Designing an antibody Fv against a cold shock protein

This site on a cold shock protein from Pseudomonadota poses a mixed chemical problem: exposed aromatic rings lie beside a polar, positively charged loop. A binder must cover the rings while replacing the water that it strips from the loop.

Target: MFFLFGANDVALGTVKWFNPTKGYGFIAPDDGGNDVFVHISAVEKAGYTSLVEGAKVSYELVMNRSGKQAAENLRLG

Starting design: VH: EVQLVESGGGLVQPGGSLRLSCAASGFLSSDYAIHWVRQAPGKGLEWVASIDLLLGDTYYADSVKGRFTISADTSKNTAYLQMNSLRAEDTAVYYCARIELYPIDDKVDEYWGQGTLVTVSS VL: DIQMTQSPSSLSASVGDRVTITCRASQSIKNNLAWYQQKPGKAPKLLIYSASKLQSGVPSRFSGSRSGTDFTLTISSLQPEDFATYYCQQNLNLIHTFGEGTKVEIK

Predicted starting complex, target first:
């Protein structure tokens, strides 16, 4: 087992869909929880232009300033 | 530079209605939320309602749920607060705030208007 | 649902004093807390977000910290422009709650 700061915040999932024109999409968590919202800003910060349906992704759940959850710190593979 | 200007406040009788507007001088895009926050005379701040401009989700304080409706028209760079069934305890200065939800950098883009007074009195 | 208990309700201090204001959340809100400054007749101004992150343009004499459900705003050396009312606000969930405010007055 690997212990680092933020390890409990890192989650794994599969891209359910992503629409770069609308600027958002959803990730299906591997643990079976509710789908996770991902904004295009997080995709661009990670160095990608889009996400492909079915891609495996690791992410962190964060709260935006209105208290809504979003995926951040994405890494594909 | 972004400026927010609230309008539509005034004197109204209990049970009456008012519509507040929050006009942004800059672009009001889907990356933002709009919050309405009120402050009764001599009292603290109370959150009233919010709208997420990307998904259109709306949220209300229990004190106003069922009576107030928040909305936005991004083509006019304006958000609204429709206030129905007004009560004396709704008397306050009403502020709007525009808050960037998904910033790319570490800065928080947040702007507030100067407020508009609503007085609910017989 | 989430209550924010802010203390003190008012305090008097001199220029140069260290000032500490606290908020306690009724349940865990993690780091989802902001601090605002408000002067009479003006809109609130964001000082601190995410419990400890300083907003752009805010002087470094302002700082925020968290211990569990207890949150602290500190002004390390009070300046004349810092006499104002301060509010905490939780933003964990979709229902936002402000503390009742702390008025900081000149001694």
């Amino acid at each position: 087992m690997f212990f680092l700061f933020g390890a409990n915040d890192v989650a794994l999932g599969t891209v359910k869909w992503f629409n770069p024109t609308k600027g958002y999409g959803f990730i299906a968590p591997d643990d079976g929880g509710n789908d996770v919202f991902v904004h295009i800003s997080a995709v661009e910060k990670a160095g990608y232009t889009s996400l492909v349906e079915g891609a495996k992704v690791s992410y962190e759940l964060v709260m935006n300033r209105s208290g809504k959850q979003a995926a951040e710190n994405l890494r594909l593979g | 530079e972004v400026q927010l200007v609230e309008s539509g406040g005034g004197l109204v009788q209990p049970g009456g209605s008012l519509r507040l507007s929050c006009a942004a001088s800059g672009f009001l895009s889907s990356d933002y939320a709009i919050h309405w926050v009120r402050q009764a005379p001599g009292k603290g701040l109370e959150w009233v309602a919010s709208i997420d401009l990307l998904l259109g989700d709306t949220y209300y304080a229990d004190s106003v749920k069922g009576r107030f409706t928040i909305s936005a028209d991004t083509s006019k760079n304006t958000a609204y607060l429709q206030m129905n069934s007004l009560r004396a305890e709704d008397t306050a200065v009403y502020y709007c705030a525009r808050i960037e939800l998904y910033p790319i950098d570490d800065k928080v883009d947040e702007y507030w208007g100067q407020g508009t007074l609503v007085t609910v009195s017989s | 649902d989430i209550q924010m208990t802010q203390s003190p309700s008012s305090l008097s201090a001199s220029v140069g004093d260290r000032v500490t204001i606290t908020c306690r959340a009724s349940q865990s809100i993690k780091n989802n807390l902001a601090w605002y400054q408000q002067k009479p007749g003006k809109a609130p101004k964001l000082l601190i977000y995410s419990a400890s992150k300083l907003q752009s343009g805010v002087p470094s004499r302002f700082s925020g910290s968290r211990s569990g459900t207890d949150f602290t705003l500190t002004i390390s050396s009070l300046q004349p422009e810092d006499f104002a009312t301060y509010y905490c606000q939780q933003n964990l969930n979709l229902i936002h709650t402000f503390g009742e405010g702390t008025k900081v007055e000149i001694k």

All structures and binding effects here are computed, and would need experiments to confirm them. H: and L: mark the binder's heavy and light chains, each numbered sequentially, while unprefixed residues belong to the target. Each mutant is made from and compared with the template, the best design so far.

1. In CDR-H2, H:Asp57 forms a salt bridge with Lys68. Does H:p.Asp57Gly hurt binding?

Result: Yes, predicted binding worsens, and no reliable pose emerges. Glycine offers the lysine no charge and may also loosen the loop.

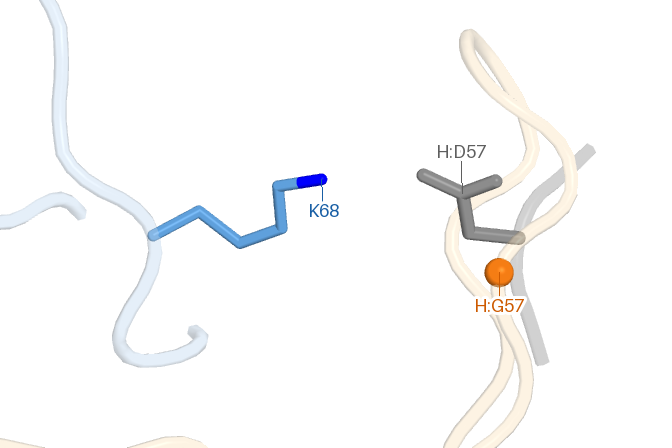
H:p.Asp57Gly near Lys68, with the old side chain gray, the new one orange and target residues blue. The close-ups each come from a single predicted structure, whose polar contacts are dashed; some don't hold up in repeat predictions, and the text doesn't count them.

2. H:Ile104 in CDR-H3 rests against Ser41. Is H:p.Ile104Gln good or bad for binding?

Result: Bad, by prediction, and the binding mode is uncertain. A flexible polar amide probably fits less well than the branched hydrocarbon.

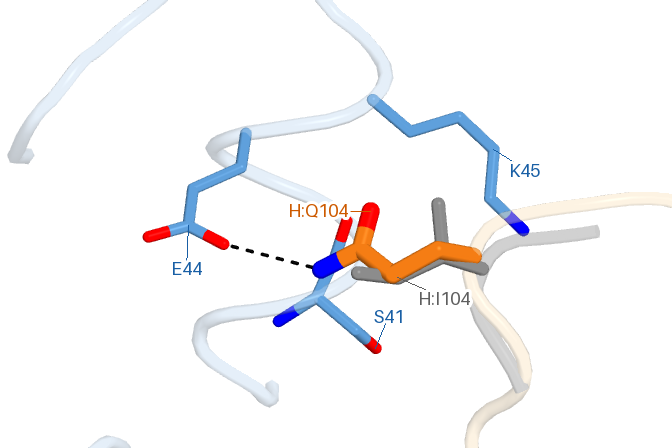
H:p.Ile104Gln beside Ser41, Glu44 and Lys45.

3. H:Tyr102 in CDR-H3 lies against Phe37, His39 and Asn64, hydrogen bonds to Asn64, and makes a backbone hydrogen bond to Ser41. Imagine the template with H:p.Tyr102Met. How would its affinity compare?

Result: Predicted affinity is far lower, with no dependable pose. Methionine is hydrophobic but lacks the flat ring and hydroxyl that seem to suit this partly aromatic, partly polar patch.

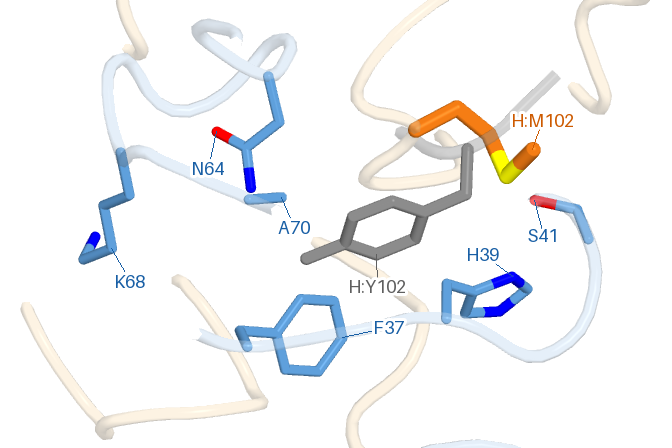
H:p.Tyr102Met among Phe37, His39, Ser41 and Asn64.

4. H:Val108 in CDR-H3 only grazes Arg65. What is the net effect of H:p.Val108Pro?

Result: A predicted net loss, with placement unresolved. So light a contact explains little, but proline removes a backbone NH and may distort the loop.

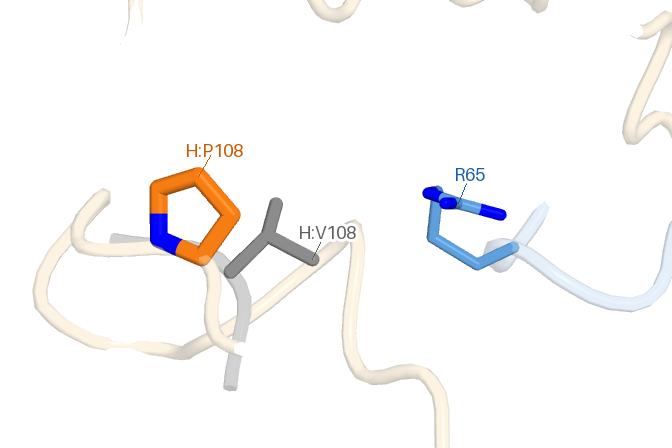
H:p.Val108Pro near Arg65, overlaid on the template's pose.

5. H:Tyr102 spans Phe37, His39 and Asn64. How would H:p.Tyr102Asn change the interaction?

Result: It is predicted to weaken it greatly, and the complex cannot be modelled with confidence. Asparagine can hydrogen bond but is probably too small to cover the patch.

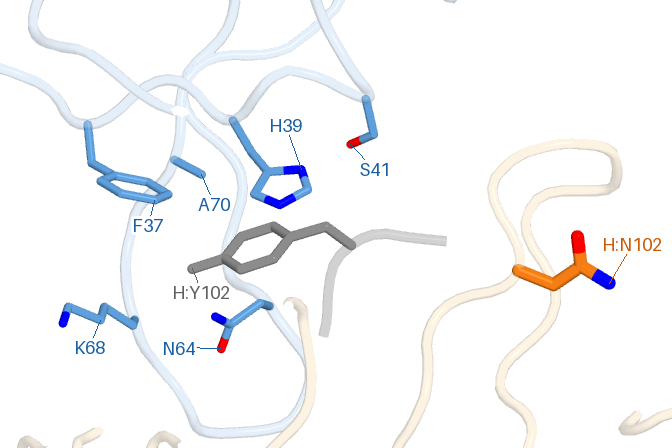
H:p.Tyr102Asn near Phe37, His39 and Asn64, overlaid on the template's pose.

6. In CDR-H3, H:Pro103 makes a backbone hydrogen bond to Lys45, and H:Ile104 touches Ser41. Is H:p.Pro103Ala/H:p.Ile104Leu cause for worry?

Result: Yes, binding is predicted to worsen, and the pose is doubtful. Lost proline rigidity or leucine's different branching could be responsible.

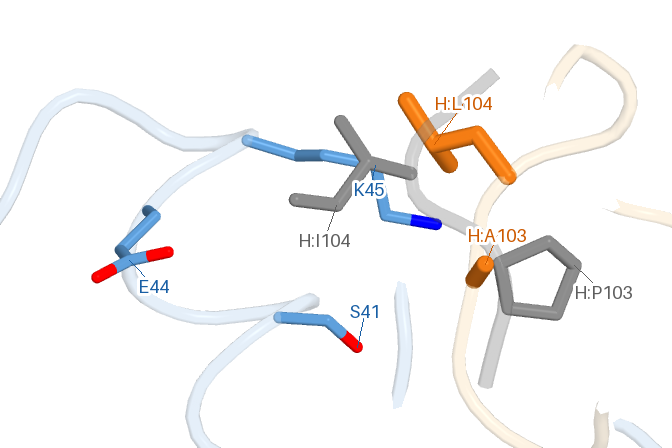
H:p.Pro103Ala/H:p.Ile104Leu near Ser41 and Lys45, overlaid on the template's pose.

7. H:Tyr102 hydrogen bonds to Asn64, while L:His96 in CDR-L3 leans on Ser66. Does H:p.Tyr102Phe/L:p.His96Tyr hurt binding?

Result: Yes, computed binding falls, without a trustworthy pose. Phenylalanine keeps the ring but loses the hydroxyl, and the larger tyrosine may crowd Ser66. Either could matter.

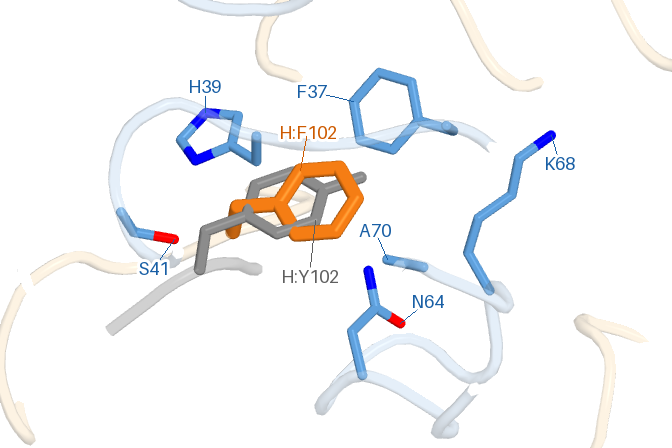
H:p.Tyr102Phe among Phe37, His39 and Asn64.

8. In CDR-H2, H:Leu54 covers Tyr24 and Phe37, and H:Asp57 pairs with Lys68. Is H:p.Leu54Asn/H:p.Asp57Leu good or bad?

Result: Very bad for predicted binding, with no convincing pose. A polar group replaces the rings' hydrophobic cover and a hydrocarbon replaces the lysine's countercharge, so both edits plausibly contribute.

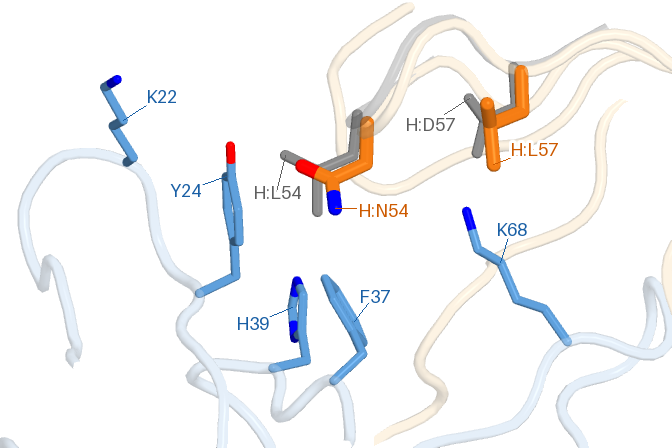
H:p.Leu54Asn/H:p.Asp57Leu near Tyr24, Phe37 and Lys68, overlaid on the template's pose.

9. H:Ala33 in CDR-H1 scarcely reaches Ser66. Imagine the template with H:p.Ala33Glu. How would its affinity compare?

Result: Predicted affinity is higher, and this mutant becomes the template. The glutamate hydrogen bonds to Ser66 and forms a salt bridge with Lys68. H:Tyr59 now meets Lys68 and L:Asn91 rests on Arg65, while H:His35 loses its bond to Ser66 and H:Leu101 leaves Asn64. One carboxylate serving two partners likely outweighs those losses.

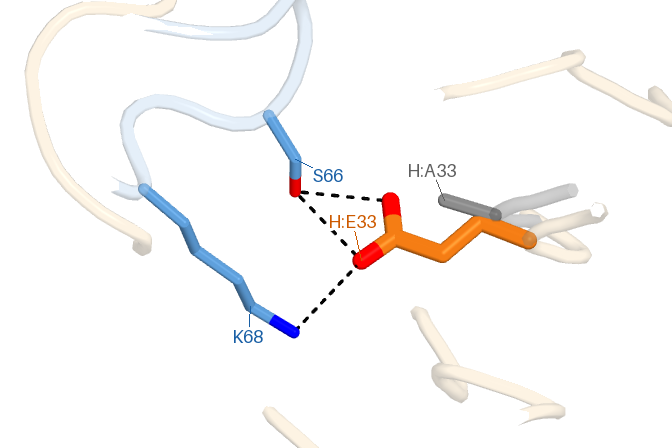
H:p.Ala33Glu with Ser66 and Lys68.

10. H:Glu33 engages Ser66 and Lys68, and H:Tyr102 bonds to Asn64. What is the net effect of H:p.Glu33Asp/H:p.Tyr102Phe?

Result: A predicted net loss, with uncertain geometry. Aspartate may fall short of its partners, or the missing hydroxyl may be the cause. Both phenylalanine mutants fare worse, but neither tests that edit alone.

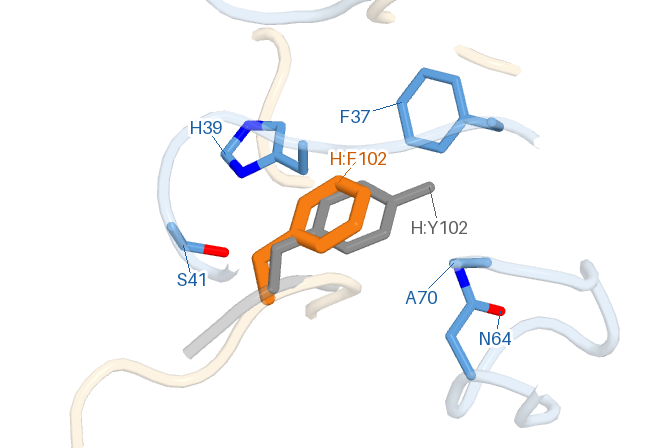
H:p.Tyr102Phe beside Phe37, His39 and Asn64.

11. H:Leu55 in CDR-H2 sits on Tyr24 and Phe37. How would H:p.Leu55Lys change the interaction?

Result: It is expected to weaken it. Lysine keeps Phe37 but loses Tyr24, although L:Leu92 picks up Met63. A slender, charged chain probably covers two rings less well than leucine.

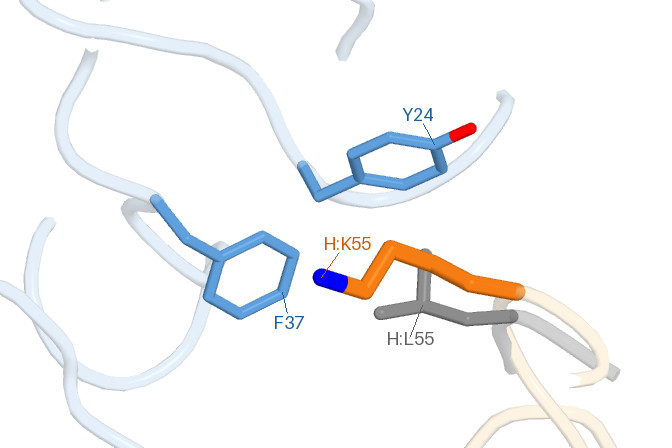
H:p.Leu55Lys beside Tyr24 and Phe37.

12. L:Lys30 in CDR-L1 has no lasting target contact, and L:Leu94 in CDR-L3 rests on Lys68. Is L:p.Lys30Ile/L:p.Leu94Gly cause for worry?

Result: No, predicted binding improves, and both edits enter the template. L:Ile30 stays clear of the target, while L:Gly94 and L:Asn93 form backbone-to-backbone hydrogen bonds with Ser66 and Gly67, respectively. Glycine may let the loops approach, though removing a positive charge could also help.

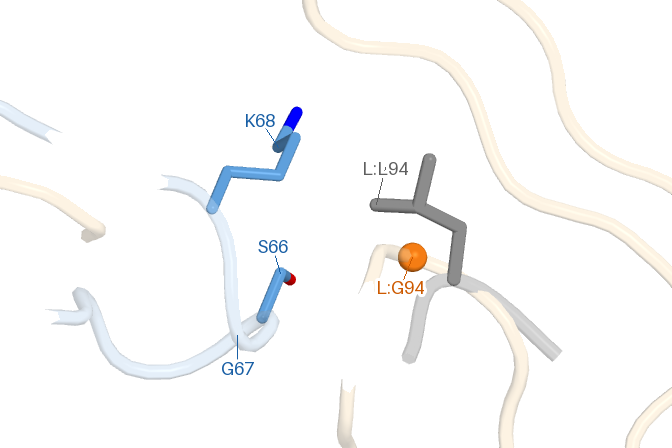
L:p.Leu94Gly with Ser66, Gly67 and Lys68.

13. H:Glu100 in CDR-H3 makes no persistent contact with the target. Does H:p.Glu100Arg hurt binding?

Result: No, it is predicted to help, and it is carried forward. The arginine merely brushes Arg65, and H:Ile104 loses Ser41. These contacts do not explain the gain.

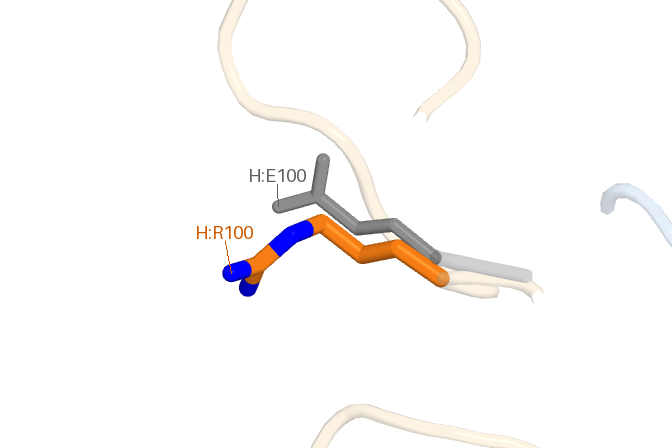
H:p.Glu100Arg, with no target residue close enough to draw.

14. H:Asp105 in CDR-H3 has no stable target contact, and framework residue L:Tyr49 skims Arg65. Is H:p.Asp105Ser/L:p.Tyr49Glu good or bad?

Result: Bad, by prediction, so neither edit is kept. H:Ser105 stays out of contact, and L:Glu49 lies against Arg65 without a salt bridge. Burying a poorly paired acid may be costly, or the aspartate may have supported its loop.

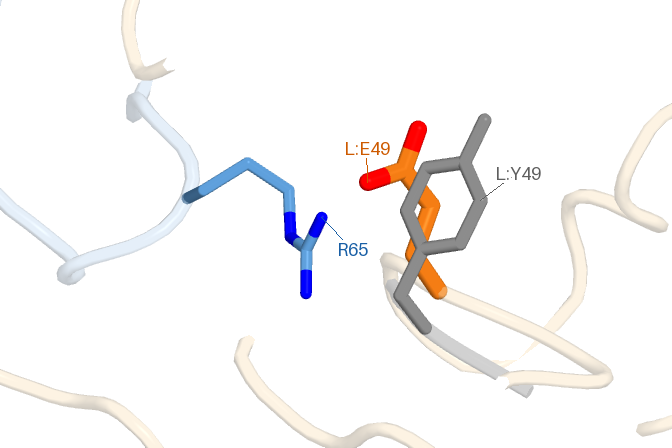
L:p.Tyr49Glu beside Arg65.

15. H:Tyr32 in CDR-H1 has no steady partner on the target. Imagine the template with H:p.Tyr32Asp. How would its affinity compare?

Result: Computed affinity is far lower. The aspartate makes no lasting contact either, H:Val108 settles against Arg65, and L:His96 leaves Ser66. The cause may be indirect, with the ring bracing the binder's own loops.

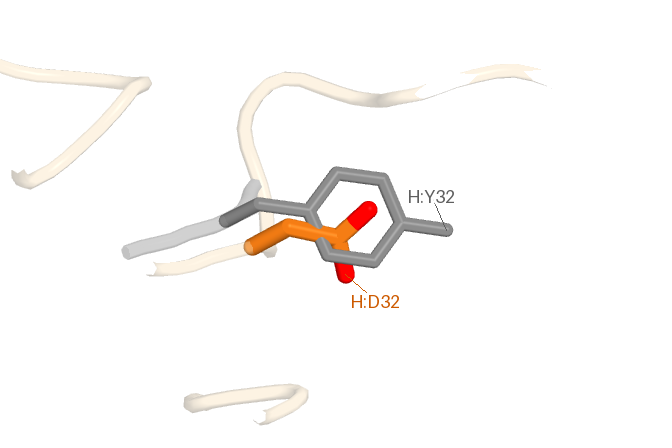
H:p.Tyr32Asp, with no target residue near enough to show.

16. H:Asp109 in CDR-H3 holds no steady target contact, and L:Tyr49 still skims Arg65. What is the net effect of H:p.Asp109Pro/L:p.Tyr49Glu?

Result: A large predicted gain, and both edits are kept. H:Pro109 stays off the target, but L:Glu49 now forms a salt bridge with Arg65, which loses its bonds to H:Glu110 and L:Tyr36. H:Pro103 gains Ser41, H:Ile104 gains Val62 and Asn64, and L:His96 loses its packing against Ser66. Proline may reshape CDR-H3 so that the new charge pair can form. This would fit the contrast with mutant 14, but neither edit is tested alone.

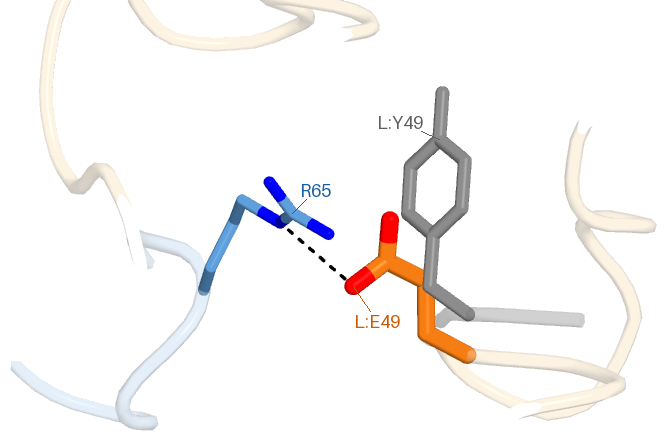
L:p.Tyr49Glu with Arg65.

Mutant 16 is the best design overall, with a confidently modelled interface and far better predicted binding than the start. It carries H:p.Ala33Glu/H:p.Glu100Arg/H:p.Asp109Pro/L:p.Lys30Ile/L:p.Tyr49Glu/L:p.Leu94Gly.

Final design: VH: EVQLVESGGGLVQPGGSLRLSCAASGFLSSDYEIHWVRQAPGKGLEWVASIDLLLGDTYYADSVKGRFTISADTSKNTAYLQMNSLRAEDTAVYYCARIRLYPIDDKVPEYWGQGTLVTVSS VL: DIQMTQSPSSLSASVGDRVTITCRASQSIINNLAWYQQKPGKAPKLLIESASKLQSGVPSRFSGSRSGTDFTLTISSLQPEDFATYYCQQNLNGIHTFGEGTKVEIK

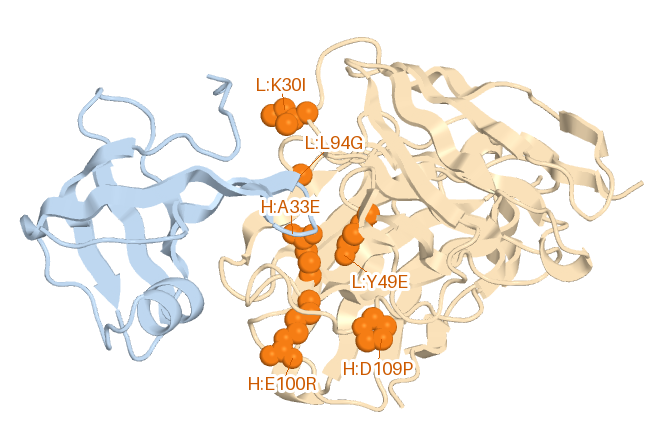
The final complex, with the target pale blue, the binder pale orange and side chains that differ from the start as orange spheres.

On the aromatic side, the predictions favor hydrophobic cover from H:Leu54 and H:Leu55 over Tyr24 and Phe37. They favor tyrosine at H:102, lying against Phe37, His39, Asn64 and Ala70 and hydrogen bonding to Asn64. Nearby, H:Pro103 meets Ser41, and H:Ile104 contacts Val62, Asn64 and Glu72.

On the charged loop, they favor well-placed acids: H:Glu33 with H:Asp52 for Lys68, and L:Glu49, accompanied by H:Pro109, for Arg65. Hydrogen bonds complete the fit, from H:Val108 and L:Asn91 to Arg65, from H:Glu33 and L:His96 to Ser66, and from L:Asn93 to Gly67. Glycine at L:94 may make room for that approach.

The predictions disfavor polar replacements over the rings or at H:104, loss of the ring at H:102, and proline at H:108. They also argue against removing H:Asp57, at least in the starting design, and against trading H:Tyr32 for an acid, even though that tyrosine has no steady contact with the target.